A nanobody against coenzyme PQQ synthesis protein D

The surface that this nanobody covers on coenzyme PQQ synthesis protein D, from Lentisphaerota, consists of a strand edge, a short loop and the adjoining helices. It mixes nonpolar side chains with charged ones and with exposed backbone. All structures and outcomes described here come from computational prediction of the interface, not from measurement.

Target sequence: MPRHDDSRQSQPAAPVSRRDALRSIPAITPGVTYREDDDGHVLVQVPVPPRRGFLGFFQTAAGTRKVRLDSIGAFVIKQIDGRRCVADIVDAFASQYRSNRREAELCIADFLKSLTQRNIIVIGVR

Starting nanobody: QVQLVESGGSLVQPGGSLRLSCAASGRTFRIFATGWFRQAPGKEREFVAAIGSFPGDTNYADSAKGRFTLSRDNTKNTVYLQMNSLKPDDTAVYYCAAGFSFFILSSPSDYQYWGQGTQVTVSS

Backbone model:
């Protein structure tokens, strides 16, 4: 019975381990901007390319998709500078909000995943 | 998982007041954003108000500003919508929704968890 020619393939290491994820470095997606308002919230603007219709006769107008962050999301997104790793962001969050480190890791991981899904940030595959 | 149960919907006269409750169960609810949406027959579900992780992180639709107030009781895992100066246009099924932390979410597609809805009817 053949074993695993799978072991000869460069499969992605199944462990993008929690440690490796914590060392990854998020950055704001090119073209995304954000502004902080007087309430300490942040409005993020994500460019939306013009959509081509079924008939193809649309005059394309670039638009933006808007995402609003509460005061905690505003704090976190300001930590995303393309230089800090996720662990640094977790440390800053846990210090600012005096939260349990484990919970901070989970909250930051969930939030960064949500930002990625919305094309607000990119995180290098590590 | 998070489960949401709304209560407090009823029939009220124009100008009246009503308090809706959204009780949450689940171990991570305290960090989720909570929103209220409403849907009248034949209309799309529309945003009413949302509250984020901290008490000051509120957002209201224009139709709700000045009349509706959100509050949160973390000891009961409950968010309240106080509705004053009710108008017939406020008649709808009101839904509580919970979403990802740190967002002030105004689109229904941004929310992962939904309650069953509670009927509010404003009629003379």
């Amino acid at each position: 019975m053949p074993r695993h020619d799978d072991s000869r393939q460069s499969q992605p290491a199944a462990p993008v381990s929690r440690r490796d994820a914590l060392r990854s470095i998020p950055a704001i997606t090119p073209g995304v901007t954000y502004r902080e308002d007087d309430d300490g919230h942040v409005l993020v603007q994500v460019p939306v390319p013009p959509r081509r219709g079924f008939l193809g006769f649309f005059q394309t107008a670039a638009g933006t998709r808007k995402v609003r962050l509460d005061s905690i999301g505003a704090f976190v997104i300001k930590q995303i500078d393309g230089r800090r790793c996720v662990a640094d962001i977790v440390d800053a969050f846990a210090s600012q909000y005096r939260s349990n480190r484990r919970e901070a890791e989970l909250c930051i991981a969930d939030f960064l995943k949500s930002l990625t899904q919305r094309n607000i940030i990119v995180i290098g595959v590590r | 998982q998070v489960q949401l149960v709304e209560s407090g919907g009823s029939l009220v006269q124009p100008g009246g007041s009503l308090r809706l409750s959204c009780a949450a169960s689940g171990r991570t609810f305290r960090i989720f954003a909570t929103g209220w949406f409403r849907q009248a027959p034949g209309k799309e579900r529309e945003f009413v108000a949302a509250i984020g992780s901290f008490p000051g992180d509120t957002n209201y639709a224009d139709s709700a500003k000045g009349r509706f107030t959100l509050s949160r009781d973390n000891t009961k895992n409950t968010v309240y919508l106080q509705m004053n100066s009710l108008k017939p246009d406020d008649t709808a099924v009101y839904y509580c929704a919970a979403g990802f932390s740190f967002f002030i979410l105004s689109s229904p597609s941004d929310y992962q968890y939904w309650g069953q809805g509670t009927q509010v009817t404003v009629s003379s």

Numbering is sequential along each chain and follows no antibody scheme. At the outset, the binder's CDR2 lies against the target's Asp70, Ser71 and Ile72, while CDR3 follows the strand from Val67 to Leu69 and reaches the helices. Each trial makes replacements in the best binder so far, called the reference, and is compared with it.

Trial 1. The variant with aspartate in place of Phe102 and glutamate in place of the binder's Asp110, both in CDR3, looks like a far worse binder than the reference in the prediction. No reliable complex emerges. In the reference, Phe102 rests against the target's Ile72, Gly73, Phe93, Cys107 and Phe111, and the binder's Asp110 pairs with target Arg118. A carboxylate probably suits that nonpolar pocket poorly, though the two replacements cannot be judged separately.

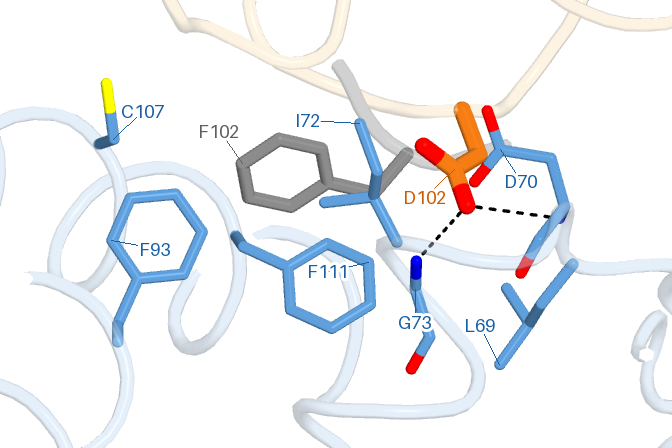
Aspartate in place of Phe102 near target Ile72, Phe93 and Phe111, with the old side chain gray, the new one orange and target residues blue. Dashes in these pictures mark polar contacts in a single prediction; the description keeps to bonds found in a majority of the models.

Trial 2. With aspartate in place of Leu105 in CDR3, predicted binding shows a large gain over the reference. The leucine only grazes target Arg118, whereas the aspartate lies against Val67 and hydrogen-bonds to the Arg68 backbone. Elsewhere, binder Arg30 gains contact with target Leu106 and Asp110, and binder Asn59 with Arg68. A compact polar group seems to suit this strand edge better than leucine does. This variant becomes the reference.

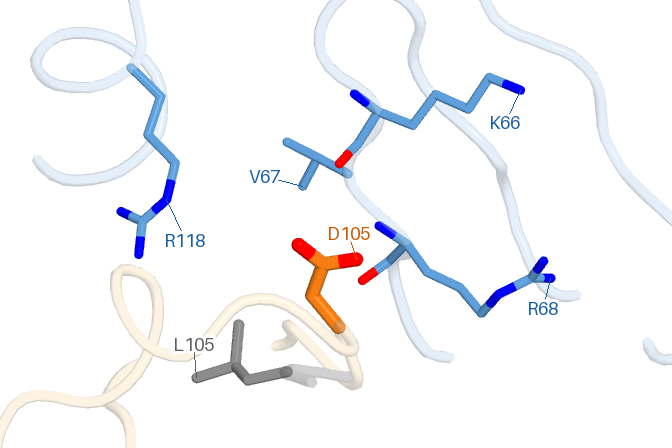
Aspartate in place of Leu105, with target Val67, Arg68 and Arg118.

Trial 3. The binder takes asparagine in place of Arg30 in CDR1 and glutamate in place of Asp57 in CDR2, and its computed affinity falls far below the reference. Arg30's salt bridge to target Asp110 gives way to a neutral hydrogen bond, and its contact with Leu106 disappears. Glu57 still bonds to target Ser71 but lacks the aspartate's hydrogen bond to His41. Either loss could contribute, and neither replacement is kept.

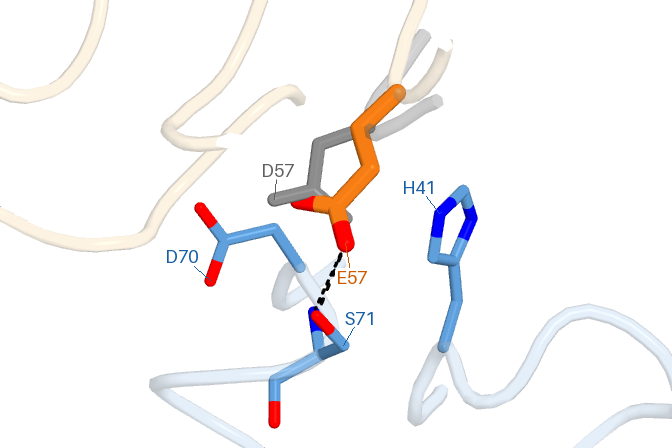
Glutamate in place of Asp57, with target His41, Asp70 and Ser71.

Trial 4. If the binder has methionine in place of Arg30, the complex is expected to form less readily than with the reference. Methionine touches target Leu106 and Cys107 but cannot form the salt bridge to Asp110. Binder Ser101 gains a hydrogen bond to that aspartate, apparently without making up for the missing charge pair.

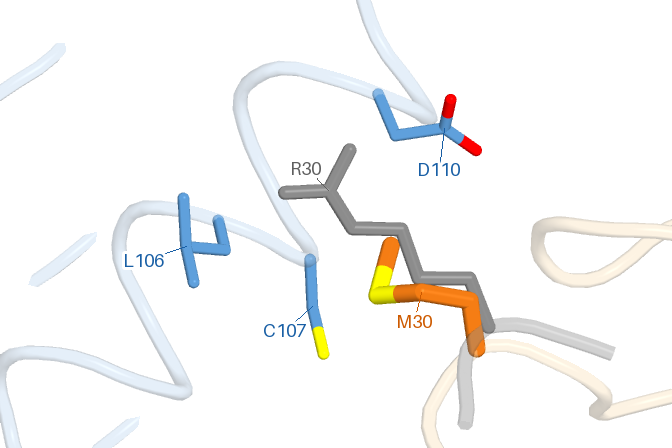
Methionine in place of Arg30, with target Leu106, Cys107 and Asp110.

Trial 5. With isoleucine in place of Arg30, the binder is predicted to underperform the reference. The short, branched side chain holds no lasting contact with the target, and binder Phe32 also leaves target Cys107. The position seems to benefit from both the reach and the charge of arginine, which stays.

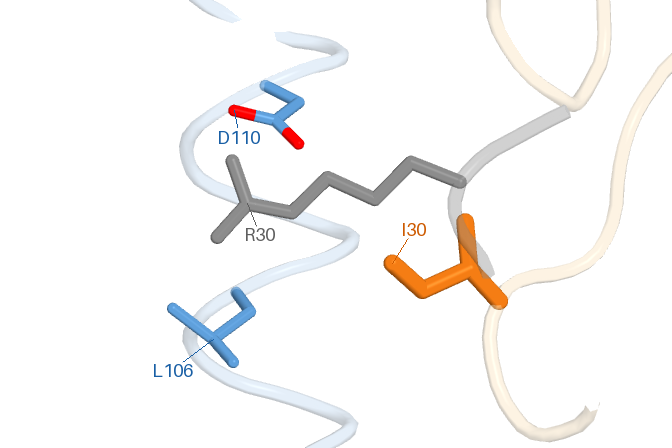
Isoleucine in place of Arg30, with target Leu106 and Asp110.

Trial 6. The variant with arginine in place of Phe102 looks, by computation, like a worse binder than the reference. Arginine keeps the backbone hydrogen bond to target Asp70 and adds a salt bridge to it, but loses Phe93. The binder shifts, and its Arg30 parts from target Leu106 and Asp110. The new charge pair probably repays only part of what the aromatic ring and the original pose provide.

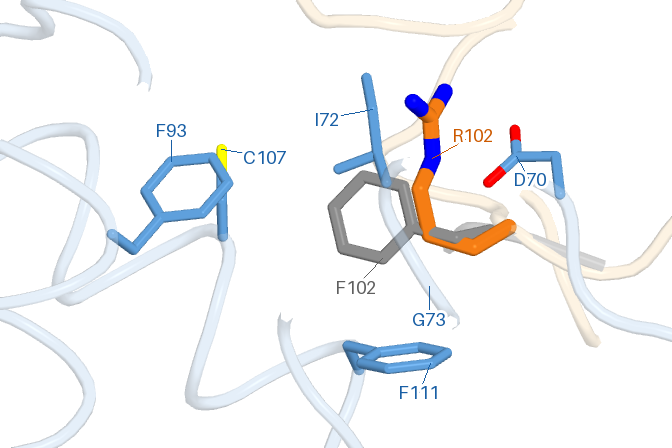
Arginine in place of Phe102, with target Asp70, Ile72, Phe93 and Phe111.

Trial 7. For tyrosine in place of Gly56 in CDR2, together with methionine in place of Phe102, modelled binding shows a large loss relative to the reference. Gly56 just brushes target His41, and the tyrosine finds no steady partner. Methionine reaches the same pocket residues as phenylalanine, while binder Asp105 loses its bond to the target's Arg68 backbone. These modest changes do not explain the size of the loss, although a flexible chain may fill the pocket less well than a flat ring.

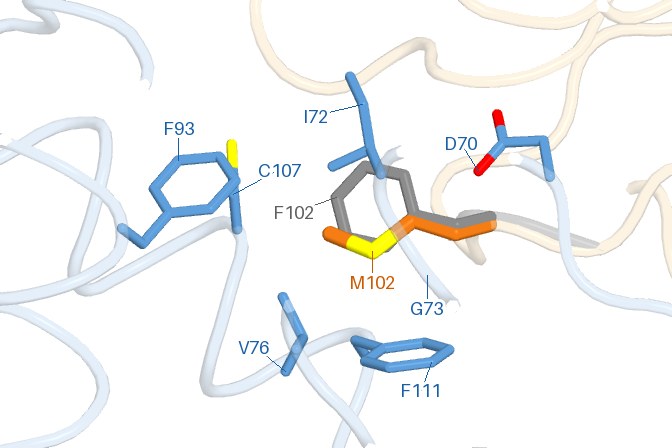
Methionine in place of Phe102, with target Ile72, Gly73, Phe93 and Phe111.

Trial 8. The binder takes tryptophan in place of Asn59 in CDR2 and histidine in place of Ile104 in CDR3, and its predicted affinity decreases relative to the reference. Tryptophan gives up the asparagine's contact with target Arg68. Histidine keeps the backbone pairing with Arg68 and the contacts with His41 and Asp70, but not the one with Leu69. The pose shifts and binder Ser53 loses its hydrogen bonds to Asp70, a disturbance that could stem from either replacement.

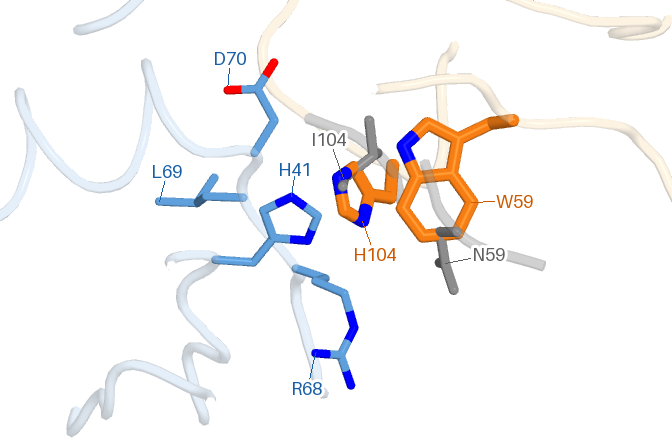
Histidine in place of Ile104 and tryptophan in place of Asn59, with target His41, Arg68, Leu69 and Asp70.

Trial 9. If the binder has proline in place of Phe102, the complex is expected to form far less readily than with the reference. The backbone bond to target Asp70 survives, but the small ring touches only Gly73 and Phe111, leaving Ile72 and Phe93. The binder moves, and its Asp57 loses the hydrogen bond to target His41. Backbone pairing alone seems unable to anchor the loop.

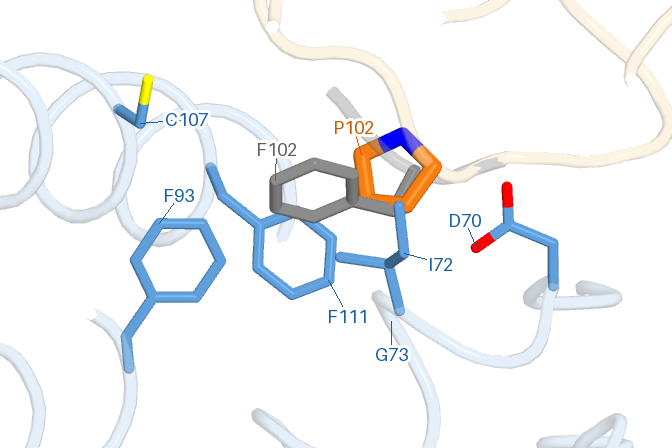
Proline in place of Phe102, with target Asp70, Gly73, Phe93 and Phe111.

Trial 10. With threonine in place of Asp105, the binder roughly matches the reference in the prediction. Threonine lies against target Val67 and Arg68 without the aspartate's hydrogen bond to the backbone. This suggests that neither that bond nor the negative charge is essential, and that being small and polar may be enough. The reference keeps aspartate.

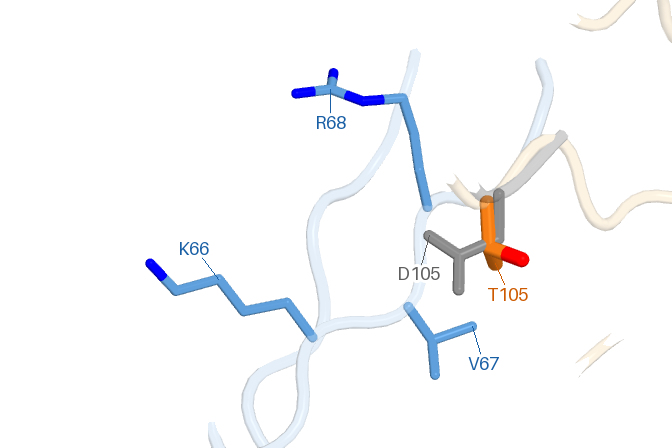
Threonine in place of Asp105, with target Lys66, Val67 and Arg68.

Trial 11. The variant with leucine in place of Phe102 is predicted to be a far worse binder than the reference. Leucine retains the backbone bond to target Asp70 and the contacts with Ile72, Gly73 and Phe111, but falls short of Phe93. Nonpolar character alone appears insufficient, and the pocket probably rewards the size and shape of the aromatic ring.

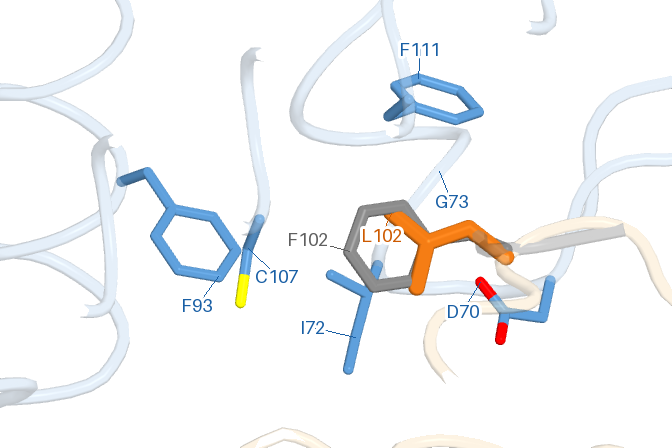
Leucine in place of Phe102, with target Ile72, Phe93 and Phe111.

Trial 12. For serine in place of Phe29 in CDR1, together with arginine in place of Gly56, computed binding shows a gain over the reference. Neither residue at position 29 makes steady contact with the target. Arg56 forms a backbone hydrogen bond to target His41, which the glycine only skims. That bond may help, but the credit cannot be divided. Both replacements enter the new reference.

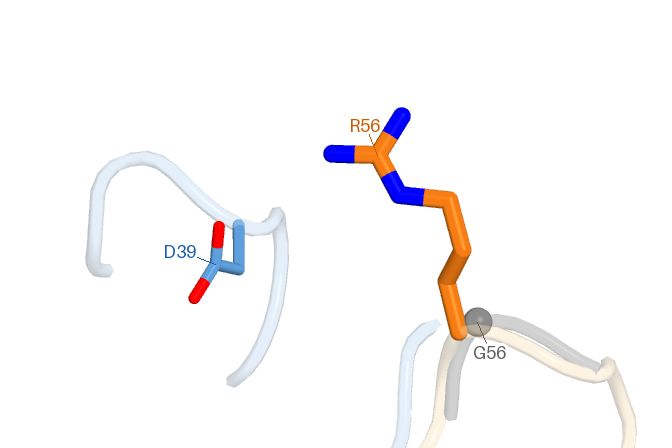
Arginine in place of Gly56, with target Asp39.

Trial 13. The binder takes alanine in place of Ser109 in CDR3, and its predicted affinity is about level with the reference. Neither side chain engages the target, so removing the hydroxyl plausibly changes little at the interface. Serine is retained.

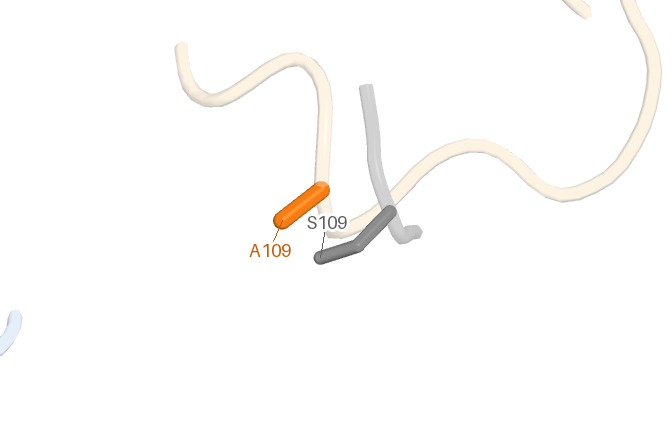
Alanine in place of Ser109, with no target residue near enough to be drawn.

Trial 14. If the binder has leucine in place of Phe100 and tyrosine in place of Asp105, both in CDR3, the complex is expected to form far less readily than with the reference. Phe100 has no steady contact in the reference, and leucine merely brushes target Asp110. Tyrosine abandons target Val67 and the Arg68 backbone and only grazes Arg118, much as the original Leu105 does. Bulk at position 105 is a plausible cause, though Leu100 may share in the loss.

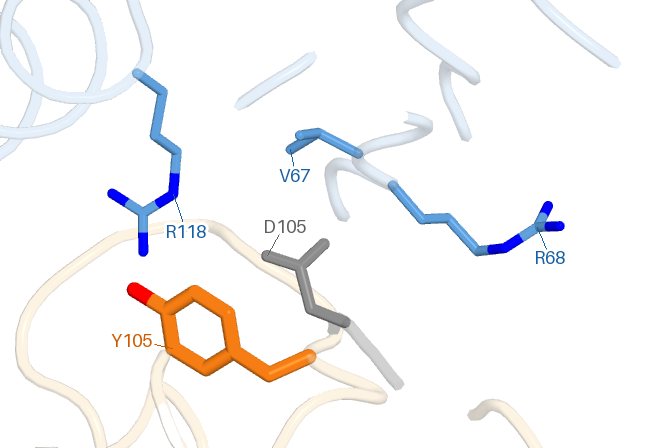
Tyrosine in place of Asp105, with target Val67, Arg68 and Arg118.

Trial 15. With tryptophan in place of Arg30 and asparagine in place of Asp57, the binder is predicted to underperform the reference by a wide margin. The model finds no dependable placement on the target. The pair removes both the positive charge that meets target Asp110 and the carboxylate that bonds to His41 and Ser71, so the cost of each is unknown.

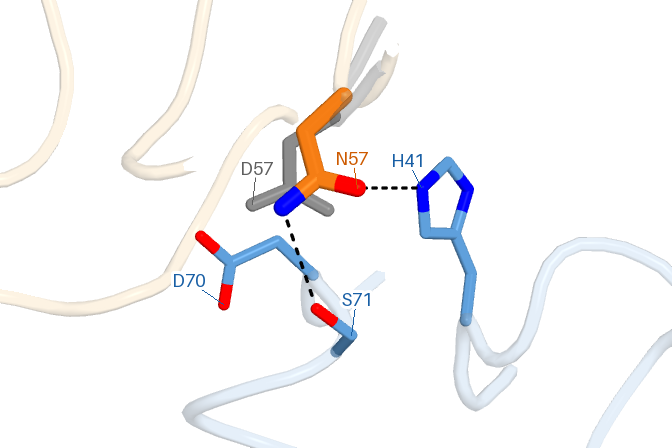
Asparagine in place of Asp57, with target His41, Asp70 and Ser71.

Trial 16. The variant with glutamate in place of Asp57, this time alone, looks like a far worse binder than the reference in the model. As in trial 3, the bonds to target Ser71 persist while the hydrogen bond to His41 is lost. Binder Arg56 and Asp105 also lose their bonds to His41 and Arg68, respectively. Since the charge is unchanged, the extra methylene probably spoils a closely spaced network.

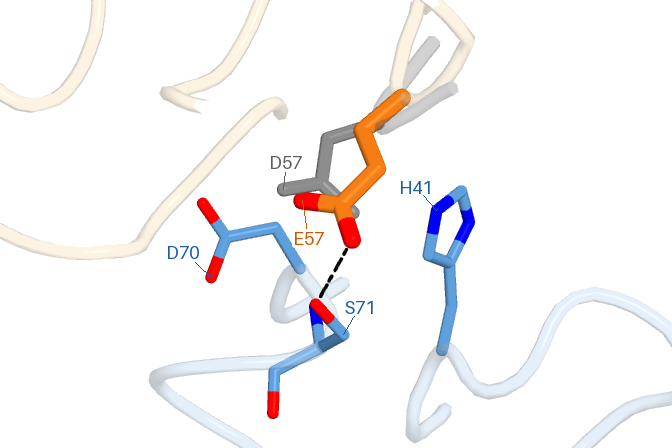
Glutamate in place of Asp57, with target His41, Asp70 and Ser71.

Trial 17. For tyrosine in place of Arg56, together with leucine in place of Ile104, predicted binding shows a gain over the reference. Tyrosine gives up the backbone bond to target His41 and only lightly touches His41 and Ser71. Leucine preserves the backbone pairing with Arg68 and the contacts with His41 and Asp70, but leaves Leu69. Binder Phe100 gains contact with target Ser114, while Asp105 loses its bond to Arg68. The contacts do not account for the improvement, and both replacements are carried forward.

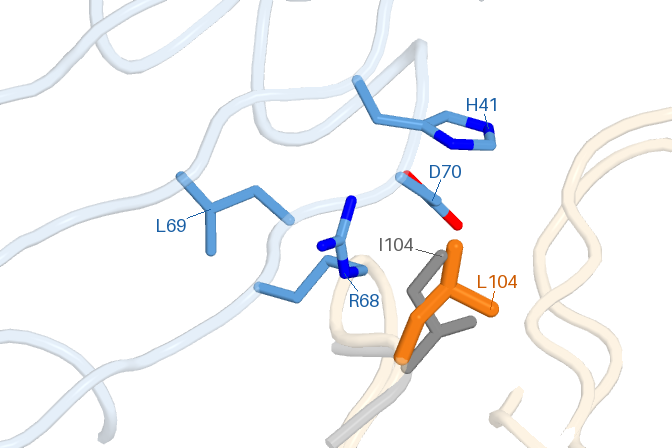
Leucine in place of Ile104, with target His41, Arg68, Leu69 and Asp70.

Trial 18. The binder takes serine in place of Phe102 and asparagine in place of its own Asp110, and its computed affinity drops far below the reference. No trustworthy pose results. The binder's Asp110 by now only grazes target Arg118, whereas Phe102 fills the nonpolar pocket. Loss of the ring is the likelier cause, though this pair does not isolate it.

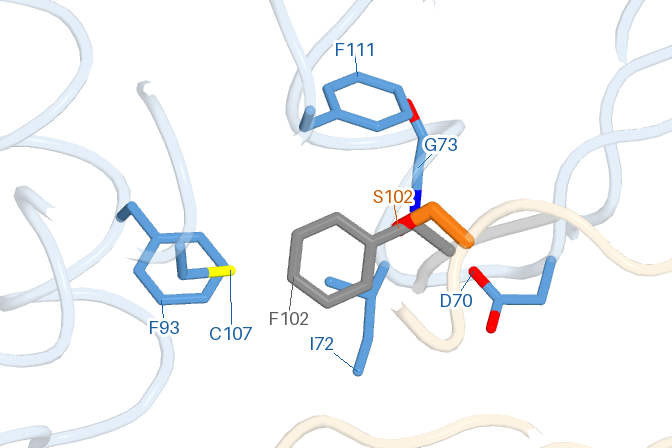
Serine in place of Phe102, with target Ile72, Phe93, Cys107 and Phe111.

The best design overall comes from trial 17 and carries Ser29, Tyr56, Leu104 and Asp105. It is predicted to bind far better than the starting nanobody, with a confidently modelled interface.

Final nanobody: QVQLVESGGSLVQPGGSLRLSCAASGRTSRIFATGWFRQAPGKEREFVAAIGSFPYDTNYADSAKGRFTLSRDNTKNTVYLQMNSLKPDDTAVYYCAAGFSFFLDSSPSDYQYWGQGTQVTVSS

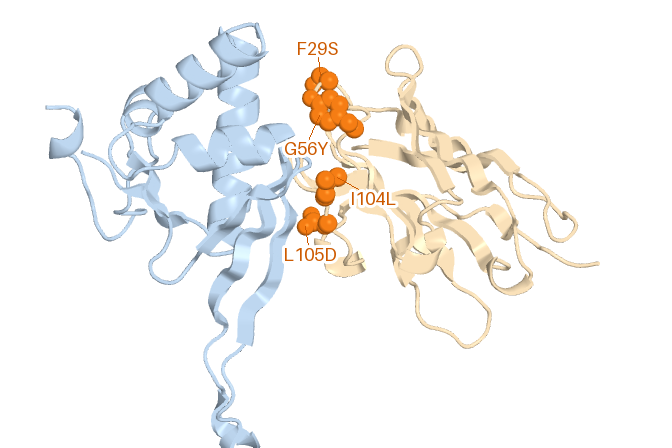
The final complex, with the target pale blue, the binder pale orange and the side chains that differ from the start as orange spheres.

For this target, the predictions favor phenylalanine at binder position 102, in the pocket formed by target Ile72, Gly73, Phe93, Cys107 and Phe111. Binder Phe103 covers the neighboring patch around target Val67, Leu69 and Leu115, and binder Phe54 meets Ile72 and Tyr97, although neither is varied. The backbones at binder positions 102 and 104 pair with target Asp70 and Arg68, and an aliphatic side chain, leucine or isoleucine, serves at 104.

Around this core, the predictions favor the short carboxylate of binder Asp57 at target His41 and Ser71, and the long cation of binder Arg30 at target Asp110. Binder position 105 does best with a small polar residue, and its aspartate pairs with target Arg118 in the final model. Positions 29, 56 and 109 appear more permissive. The predictions argue against losing the ring at 102, lengthening the side chain at 57, removing the charge at 30 and, less certainly, placing bulk at 105.